Side-chain recognition between a nanobody and the response regulator PhoB

The target was PhoB, the OmpR-family response regulator of the phosphate regulon, from the Patescibacteria group, and the binder was a nanobody of 122 residues. All structures and binding effects described here were predicted by a model, and none is an experimental finding. Residues are numbered sequentially along each chain, not by an antibody scheme.

Target sequence, possibly a single domain of the protein: MTDTRFILVAEDDPVLKNLLGHTFAGKYQTLYASNGQEALDLFEANKPAAVLLDLMMPGVDGFAVIEGIRKRTDEYKGVPIIVVSNLGQQKDIDRAKTLGANEYLVKAEVSVEEIVAKIESVLQGTTPAV

Starting nanobody: QVQLVESGGGSVQPGESLRLSCQASGRISSNFAMAWYRQAPGKQRELVARIIASGRATYGDSAWGRFTISRDNTRNTVYLQMTSLNVEDTAVYYCNGDEIIPTGTYRFRVYWGRGTQVTVSS

This is the structural model for those sequences.
């Protein structure tokens, strides 16, 4: 346990959760939140090394989750946040990035493998090769 | 490959109800999720409600307590029962569907309907 970093996955899709769980088995521990409040609670309790966030969760607005993390006063304020969403309008992308998301991935434009690669890149402290 | 066709929109007075329907035509996967979004003039598209294949539903803030999403998997149809409508519910309502398909890589397939107009005015 102590050698394995947590990835917080705030995503409601059971297929995506299952794929991420299989991909990260033996590498990282995954925490699943089905709503924004649960995401913030799990973040506080476990201090994950990365957050994958769907903006369209029930309850607390996904934008509010980004803001809640970024207003912290400790080192976890700077955790990498990767947004994944069906919403691809520039205004949604800009708002998420302005609030502090590191990446915004539009579901229609990416594969699950690309999401996994982005998560792994931020966990290793490197950006994918230019 | 999959087409989403909305119906049931129209003009109503405040306090009235409408029921929207959306049928997915074509081959969909067993994990096909369906949703209703809406976009009022000058506003961003927002989630109204989403329902996954197992029937578990989630609701956006604008829908809470007034709208109910349901699905009929034998007809590949999702419904939105809207009650206690008010002027702020005036929007184009869009059906959305998504699924993850393992074709070489795992990819999302995301589908949008053309939308159906709901107008609430007195």
């Amino acid at each position: 346990m102590t050698d394995t970093r947590f990835i917080l996955v705030a995503e409601d899709d059971p297929v995506l959760k299952n794929l991420l769980g299989h991909t990260f088995a033996g590498k990282y521990q995954t925490l699943y939140a089905s709503n924004g409040q649960e995401a913030l609670d799990l973040f506080e309790a476990n201090k994950p090394a990365a957050v994958l966030l769907d903006l369209m969760m029930p309850g607390v607005d996904g934008f509010a989750v980004i803001e809640g993390i970024r207003k912290r006063t400790d080192e976890y304020k700077g955790v990498p946040i990767i947004v994944v969403s069906n919403l691809g309008q520039q205004k949604d992308i800009d708002r998420a990035k302005t609030l502090g998301a590191n990446e915004y991935l539009v579901k229609a434009e990416v594969s699950v493998e690309e999401i996994v690669a982005k998560i792994e890149s931020v966990l290793q402290g490197t950006t994918p090769a230019v | 490959q999959v087409q989403l066709v909305e119906s049931g929109g129209g003009s109503v007075q405040p306090g009235e109800s409408l029921r929207l329907s959306c049928q997915a035509s074509g081959r969909i996967s067993s994990n096909f999720a369906m949703a209703w979004y809406r976009q009022a003039p000058g506003k961003q598209r927002e989630l109204v409600a989403r329902i996954i294949a197992s029937g578990r539903a989630t609701y956006g803030d604008s829908a809470w307590g007034r709208f109910t999403i349901s699905r009929d998997n034998t007809r590949n149809t999702v419904y939105l029962q809207m009650t206690s409508l008010n002027v702020e519910d005036t929007a184009v309502y869009y059906c959305n569907g998504d699924e993850i398909i393992p074709t070489g890589t795992y990819r999302f397939r995301v589908y949008w309907g053309r939308g159906t107009q709901v107008t609430v005015s007195s």

In the starting design, the binder's CDR2 faced an acidic loop of the target, with Arg50 and Arg56 forming salt bridges to target Asp13 and Asp12, respectively. CDR3 laid Ile100, Tyr106 and Phe108 across a helical surface that included target Val15, Leu16, Leu19, Val112 and Ile115. Framework residues also took part, binder Tyr37 and Leu47 resting on target Met56. Each mutant was made from, and compared with, the best design up to that point, called the template.

1. The edit Ile52→Arg replaced a CDR2 residue that rested on target Pro14. Its predicted consequence was stronger binding, and the mutant became the template. Arg52 lay along target Asp12, Asp13 and Pro14 and formed salt bridges with Glu11 and Asp12, while binder Arg50 exchanged target Asp13 for Asp54. A longer side chain that kept the proline contact and ended in a polar group probably suited this acidic edge better than isoleucine.

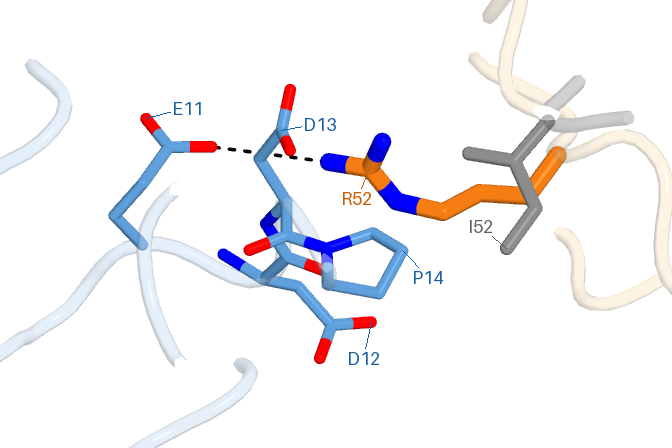
Ile52→Arg beside target Glu11, Asp12, Asp13 and Pro14, with the old side chain in gray, the new one in orange and the target's residues in blue. Dashes in these pictures mark polar contacts in a single prediction; only those that persist from model to model count as bonds in the text.

2. Arg50→Lys/Phe108→Arg altered a CDR2 residue paired with target Asp54 and a CDR3 ring in contact with target Lys107 and Ile115. The edits left the binder's predicted hold far looser than the template's, and were dropped. No reliable binding arrangement emerged. A positive charge beside Lys107 and a nonpolar surface was a plausible cause, but the effects of the two edits could not be separated.

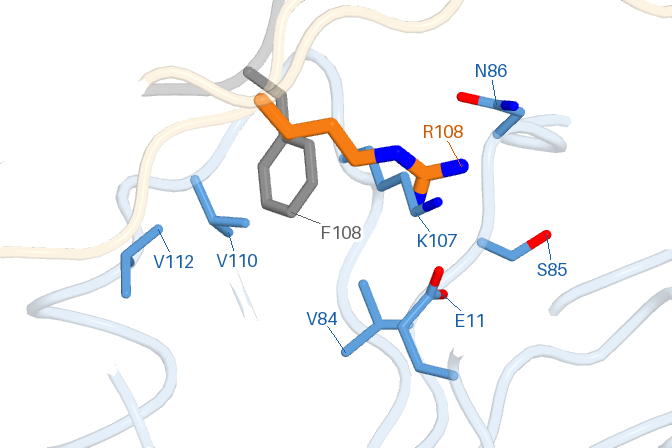
Phe108→Arg, laid onto the template's pose, near target Glu11, Asn86, Lys107, Val110 and Val112.

3. Asp98→Glu/Tyr106→Trp changed two CDR3 residues. Asp98 had hydrogen-bonded to target Asn86, close to the like charge of Asp13; Tyr106 had touched target Leu19 and Val112 and shared a backbone hydrogen bond with the latter. Where these edits were made, predicted affinity climbed, and both passed into the template. Glu98 kept the Asn86 bond and remained near Asp13, but also reached target Lys107, lying against it and forming a salt bridge. Trp106 preserved the tyrosine's contacts. The longer acid and the broader ring may each have helped, since neither was tested alone.

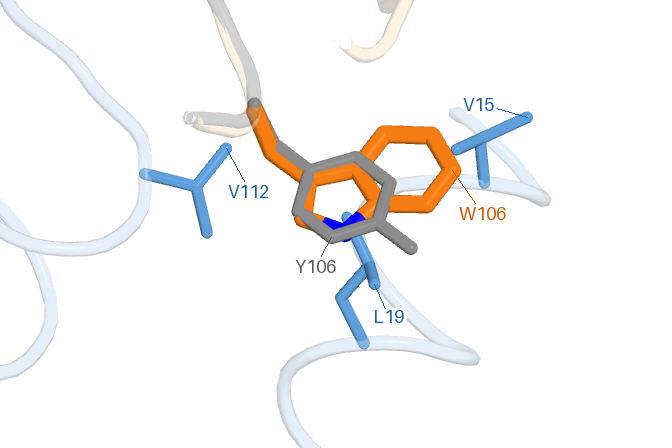
Tyr106→Trp with target Val15, Leu19 and Val112.

4. Phe108→Asn removed the ring that now lay against target Leu16, Lys107 and Ile115. With this edit, the modelled binder appeared to bind far less tightly, and the template was retained. The mutant could not be placed on the target with confidence. A small amide that prefers hydrogen-bonding partners was presumably unable to fill the largely nonpolar site occupied by phenylalanine.

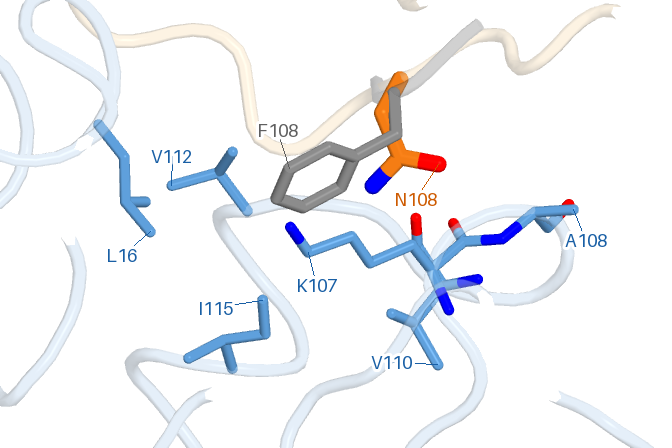
Phe108→Asn, superimposed on the template's pose, among target Leu16, Lys107, Val112 and Ile115.

5. Ile100→Trp enlarged a CDR3 residue seated against target Asp13, Val15 and Leu16. Once the binder acquired this edit, the complex was predicted to be much less stable, and the mutant was set aside. Trp100 kept those neighbors, reached target Val112 and hydrogen-bonded to Asp13. In CDR2, however, Arg52 lost its salt bridge to target Asp13 and Arg56 its bridge to Asp12. The indole may have been too bulky for the site, gaining local contacts at the expense of the adjoining ones.

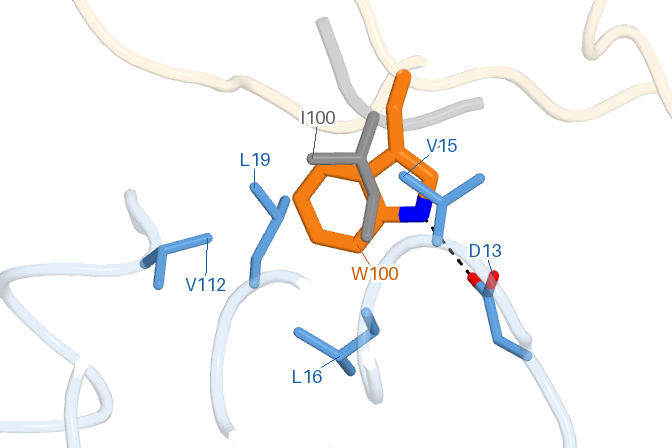
Ile100→Trp against target Asp13, Val15, Leu16, Leu19 and Val112.

6. Thr58→Ile/Phe108→Asp combined an edit in CDR2, where threonine touched target Pro58, with replacement of the ring next to target Leu16, Lys107 and Ile115. When the pair was applied, contact with the target was expected to weaken sharply, so neither edit was kept. The model found no convincing complex. Burying a carboxylate against leucine and isoleucine is costly, and the result with Asn108 suggested that losing the ring could suffice. The effect of Ile58 remained unknown.

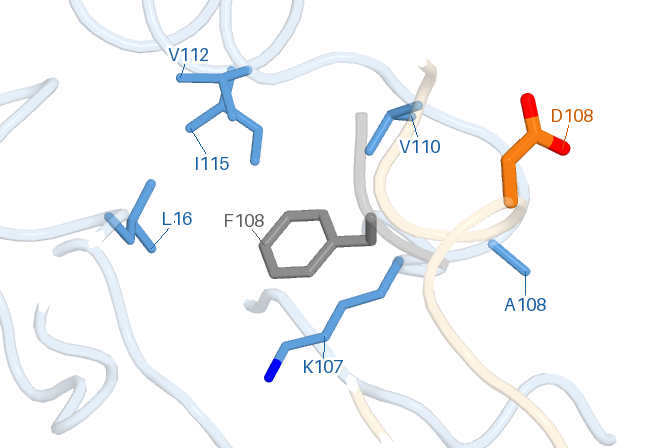
Phe108→Asp, shown in the template's pose, with target Leu16, Lys107, Val112 and Ile115.

7. Ile100→Arg put a long, basic side chain where isoleucine met target Asp13, Val15 and Leu16. The computed consequence was greatly weakened binding, and the template stood. No trustworthy pose was obtained. Although Asp13 offered an opposite charge, the site probably required a compact hydrocarbon against the valine and leucine, which could not compensate a guanidinium group for its lost water.

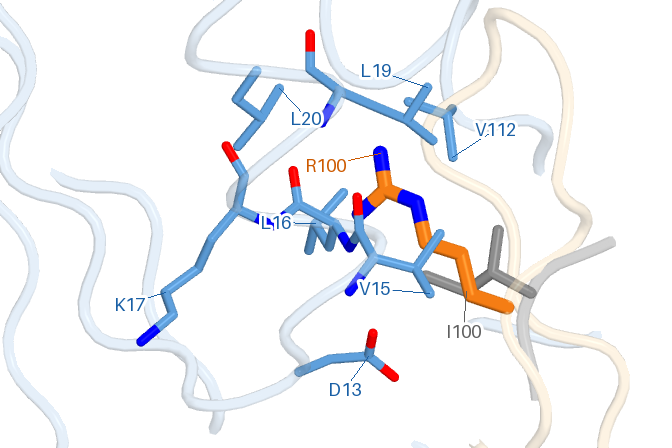
Ile100→Arg, overlaid on the template's pose, near target Asp13, Val15, Leu16, Leu19 and Val112.

8. Ile100→Lys/Phe108→Thr replaced both of the binder residues flanking target Leu16, the first also touching Asp13 and Val15 and the second Lys107 and Ile115. This left the predicted grip much looser than the template's, and the mutant was discarded. Its position on the target was uncertain. Either edit might have been responsible, since each resembled an earlier costly one: a charge at position 100 and a small polar group at 108.

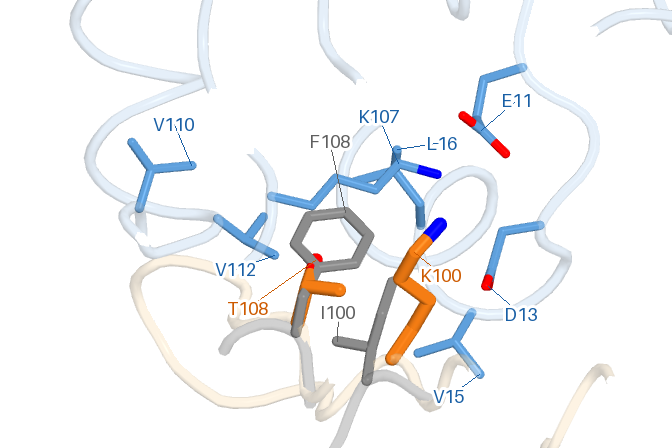
Ile100→Lys/Phe108→Thr, placed in the template's pose, with target Asp13, Val15, Leu16, Lys107 and Val112.

9. Phe108→Leu exchanged the ring beside target Leu16, Lys107 and Ile115 for a smaller nonpolar group. Where this edit was made, predicted affinity fell steeply, and phenylalanine stayed. Leu108 touched target Lys107, Ser111 and Val112 but no longer reached Leu16 or Ile115. Binder Glu98 also ceased to lie against Lys107, and scattered gains elsewhere did not compensate. Hydrophobicity alone seemed insufficient without the length and flat face of the ring.

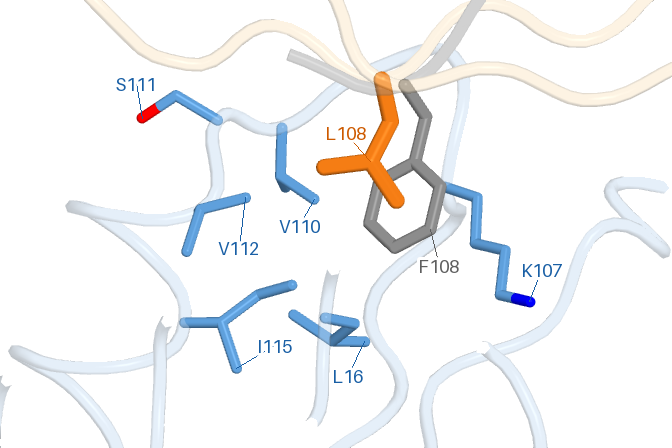
Phe108→Leu among target Leu16, Lys107, Ser111, Val112 and Ile115.

10. Arg52→Glu reversed the charge of a residue that now formed salt bridges with target Asp12 and Asp13 and rested on Pro14. With this edit, the binder appeared in the model to bind about as tightly as before, and the template was unchanged. Glu52 kept the Pro14 contact but lost the bridges and sat near the like charge of Asp12. Binder Phe108 gained contact with target Val112, and framework Trp112 with target Asn86. The contacts did not readily explain this tolerance, which cautioned against crediting arginine's advantage to charge alone.

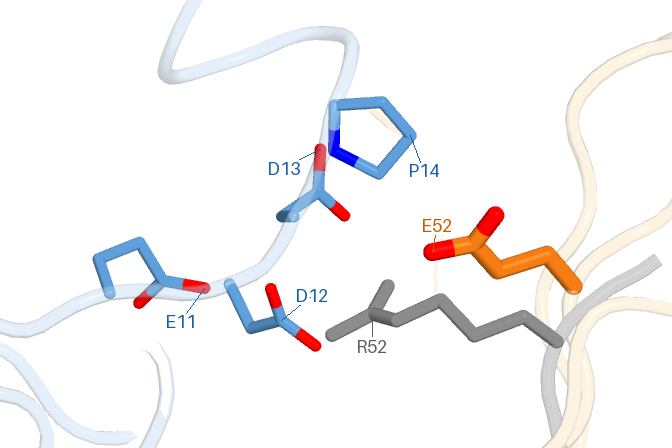
Arg52→Glu beside target Glu11, Asp12, Asp13 and Pro14.

11. Thr105→Pro altered a CDR3 residue that leaned on target Glu113. With the binder carrying this edit, the complex was computed to be more stable, and the mutant became the template. Pro105 only grazed target Ser111 and Glu113, but binder Phe108 regained contact with target Val112. The benefit was probably indirect: proline restricts the backbone and may have held the loop in a shape that seated the neighboring aromatic residues.

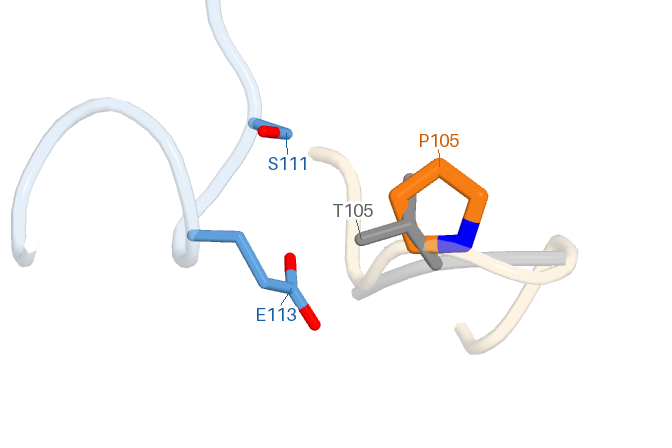
Thr105→Pro next to target Ser111 and Glu113.

12. Pro105→Asn replaced the proline that brushed target Ser111 and Glu113. When the edit was applied, contact with the target was predicted to weaken, and proline was retained. Asn105 rested on Glu113 as threonine had, and binder Phe108 again lost target Val112. This supported the inference that loop shape mattered more here than direct contact.

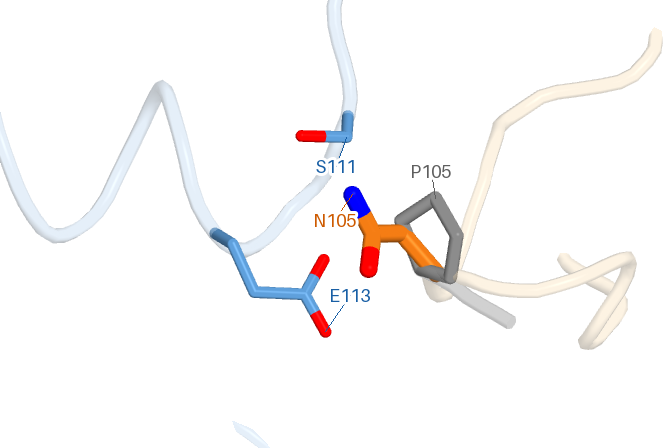
Pro105→Asn next to target Ser111 and Glu113.

13. Ile100→Ser shortened the side chain lying against target Asp13, Val15 and Leu16. The predicted consequence was much weaker binding, and the edit was not adopted. The model gave no dependable placement. Serine presumably left the nonpolar surface uncovered; taken with the larger and charged replacements, this suggested that the site selected for both size and hydrophobicity.

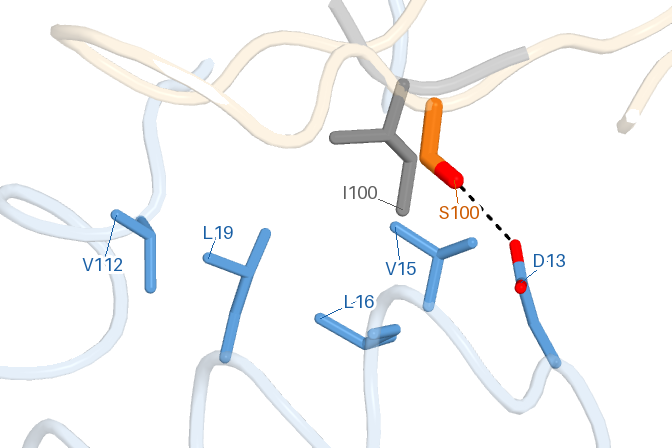
Ile100→Ser, mapped onto the template's pose, with target Asp13, Val15, Leu16, Leu19 and Val112.

14. Phe108→Met substituted a flexible nonpolar chain for the ring, which by now touched target Leu16, Lys107, Val112 and Ile115. It left the computed hold far looser than the template's, and was rejected. Met108 reached Lys107 and Ile115 but neither Leu16 nor Val112, and binder Glu98 again lost its packing against Lys107. Like leucine, methionine apparently covered only part of the site that the ring could span.

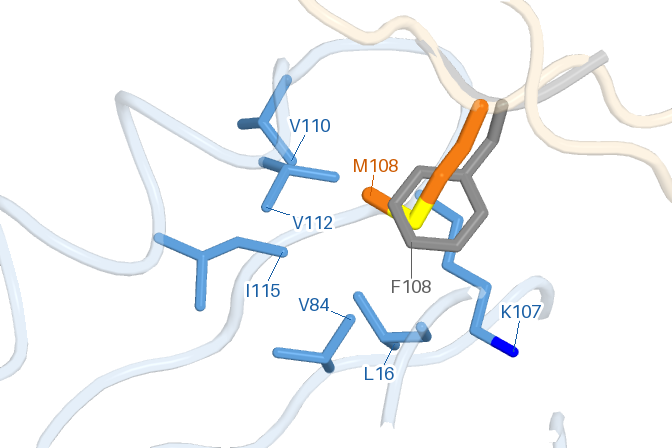
Phe108→Met among target Leu16, Lys107, Val112 and Ile115.

15. Arg52→Ile/Thr58→Trp restored the original residue in place of the arginine engaging target Asp12, Asp13 and Pro14, and enlarged the residue touching target Pro58. Where both edits were made, predicted affinity dropped sharply, and the template was kept. Ile52 touched only Pro14, while Trp58 kept Pro58 and hydrogen-bonded to Asp12. Binder Arg50 lost its hydrogen bond to the backbone of target Met56 and paired with Asp13, close to the like charge of Lys107. Undoing the first edit probably contributed, but the share due to tryptophan could not be determined.

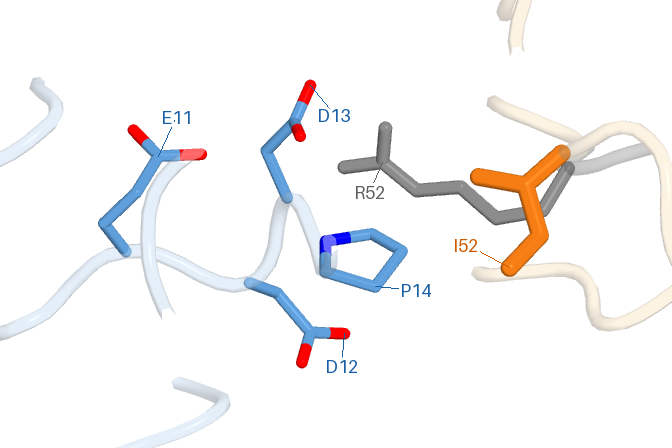
Arg52→Ile beside target Glu11, Asp12, Asp13 and Pro14.

16. Arg52→Lys conserved the charge of the residue that bridged to target Asp12 and Asp13 and touched Pro14. With this edit, the modelled binder appeared to bind less tightly, and arginine remained. Lys52 engaged Asp12 through a salt bridge and a hydrogen bond to its backbone, but lost Asp13 and Pro14. Binder Phe108 also lost target Val112, and Glu98 came near the like charge of target Glu11. Because glutamate had been tolerated and had kept Pro14, the way this side chain lay on the target may have mattered more than its charge.

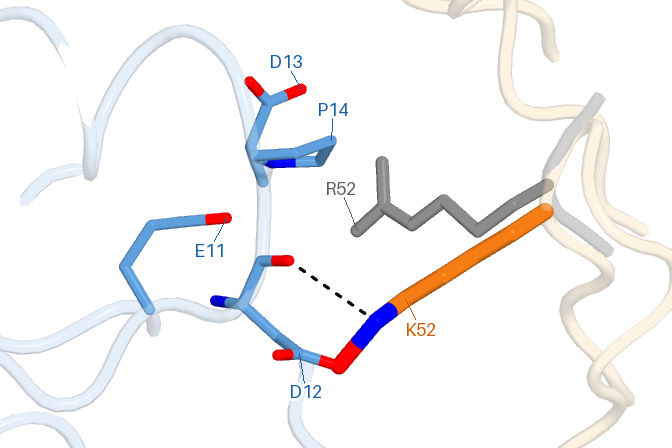
Arg52→Lys beside target Glu11, Asp12, Asp13 and Pro14.

The best design overall was mutant 11, which carried Ile52→Arg/Asp98→Glu/Thr105→Pro/Tyr106→Trp. It was predicted to bind far better than the starting design, and its interface was modelled with confidence.

Final nanobody: QVQLVESGGGSVQPGESLRLSCQASGRISSNFAMAWYRQAPGKQRELVARIRASGRATYGDSAWGRFTISRDNTRNTVYLQMTSLNVEDTAVYYCNGEEIIPTGPWRFRVYWGRGTQVTVSS

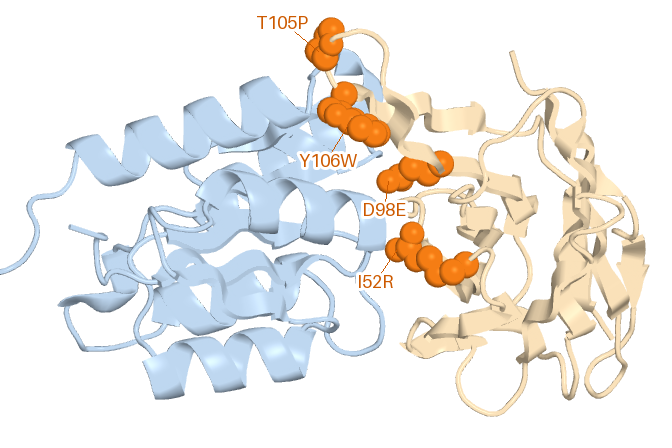
The whole final complex, with the target in pale blue, the binder in pale orange and the side chains that differ from the start as orange spheres.

Against this target, the predictions favored above all a closely fitted nonpolar core in the binder's CDR3: compact, branched Ile100 against target Val15 and Leu16, and aromatic Phe108 spanning target Leu16, Lys107, Val112 and Ile115. They disfavored every replacement tried at those positions, whether charged, polar, bulkier at 100 or aliphatic at 108. Around that core they favored proline at binder position 105, probably for loop shape, and, as a pair, Glu98 reaching target Asn86 and Lys107 with Trp106 covering target Leu19 and Val112. At the acidic loop they preferred binder Arg52, lying along target Asp12 and Pro14, to isoleucine or lysine, although glutamate did about as well. Binder positions 50 and 58 were never edited alone, so their requirements remained open. Extra contacts or a matching charge were not enough when they came at the cost of the surrounding fit.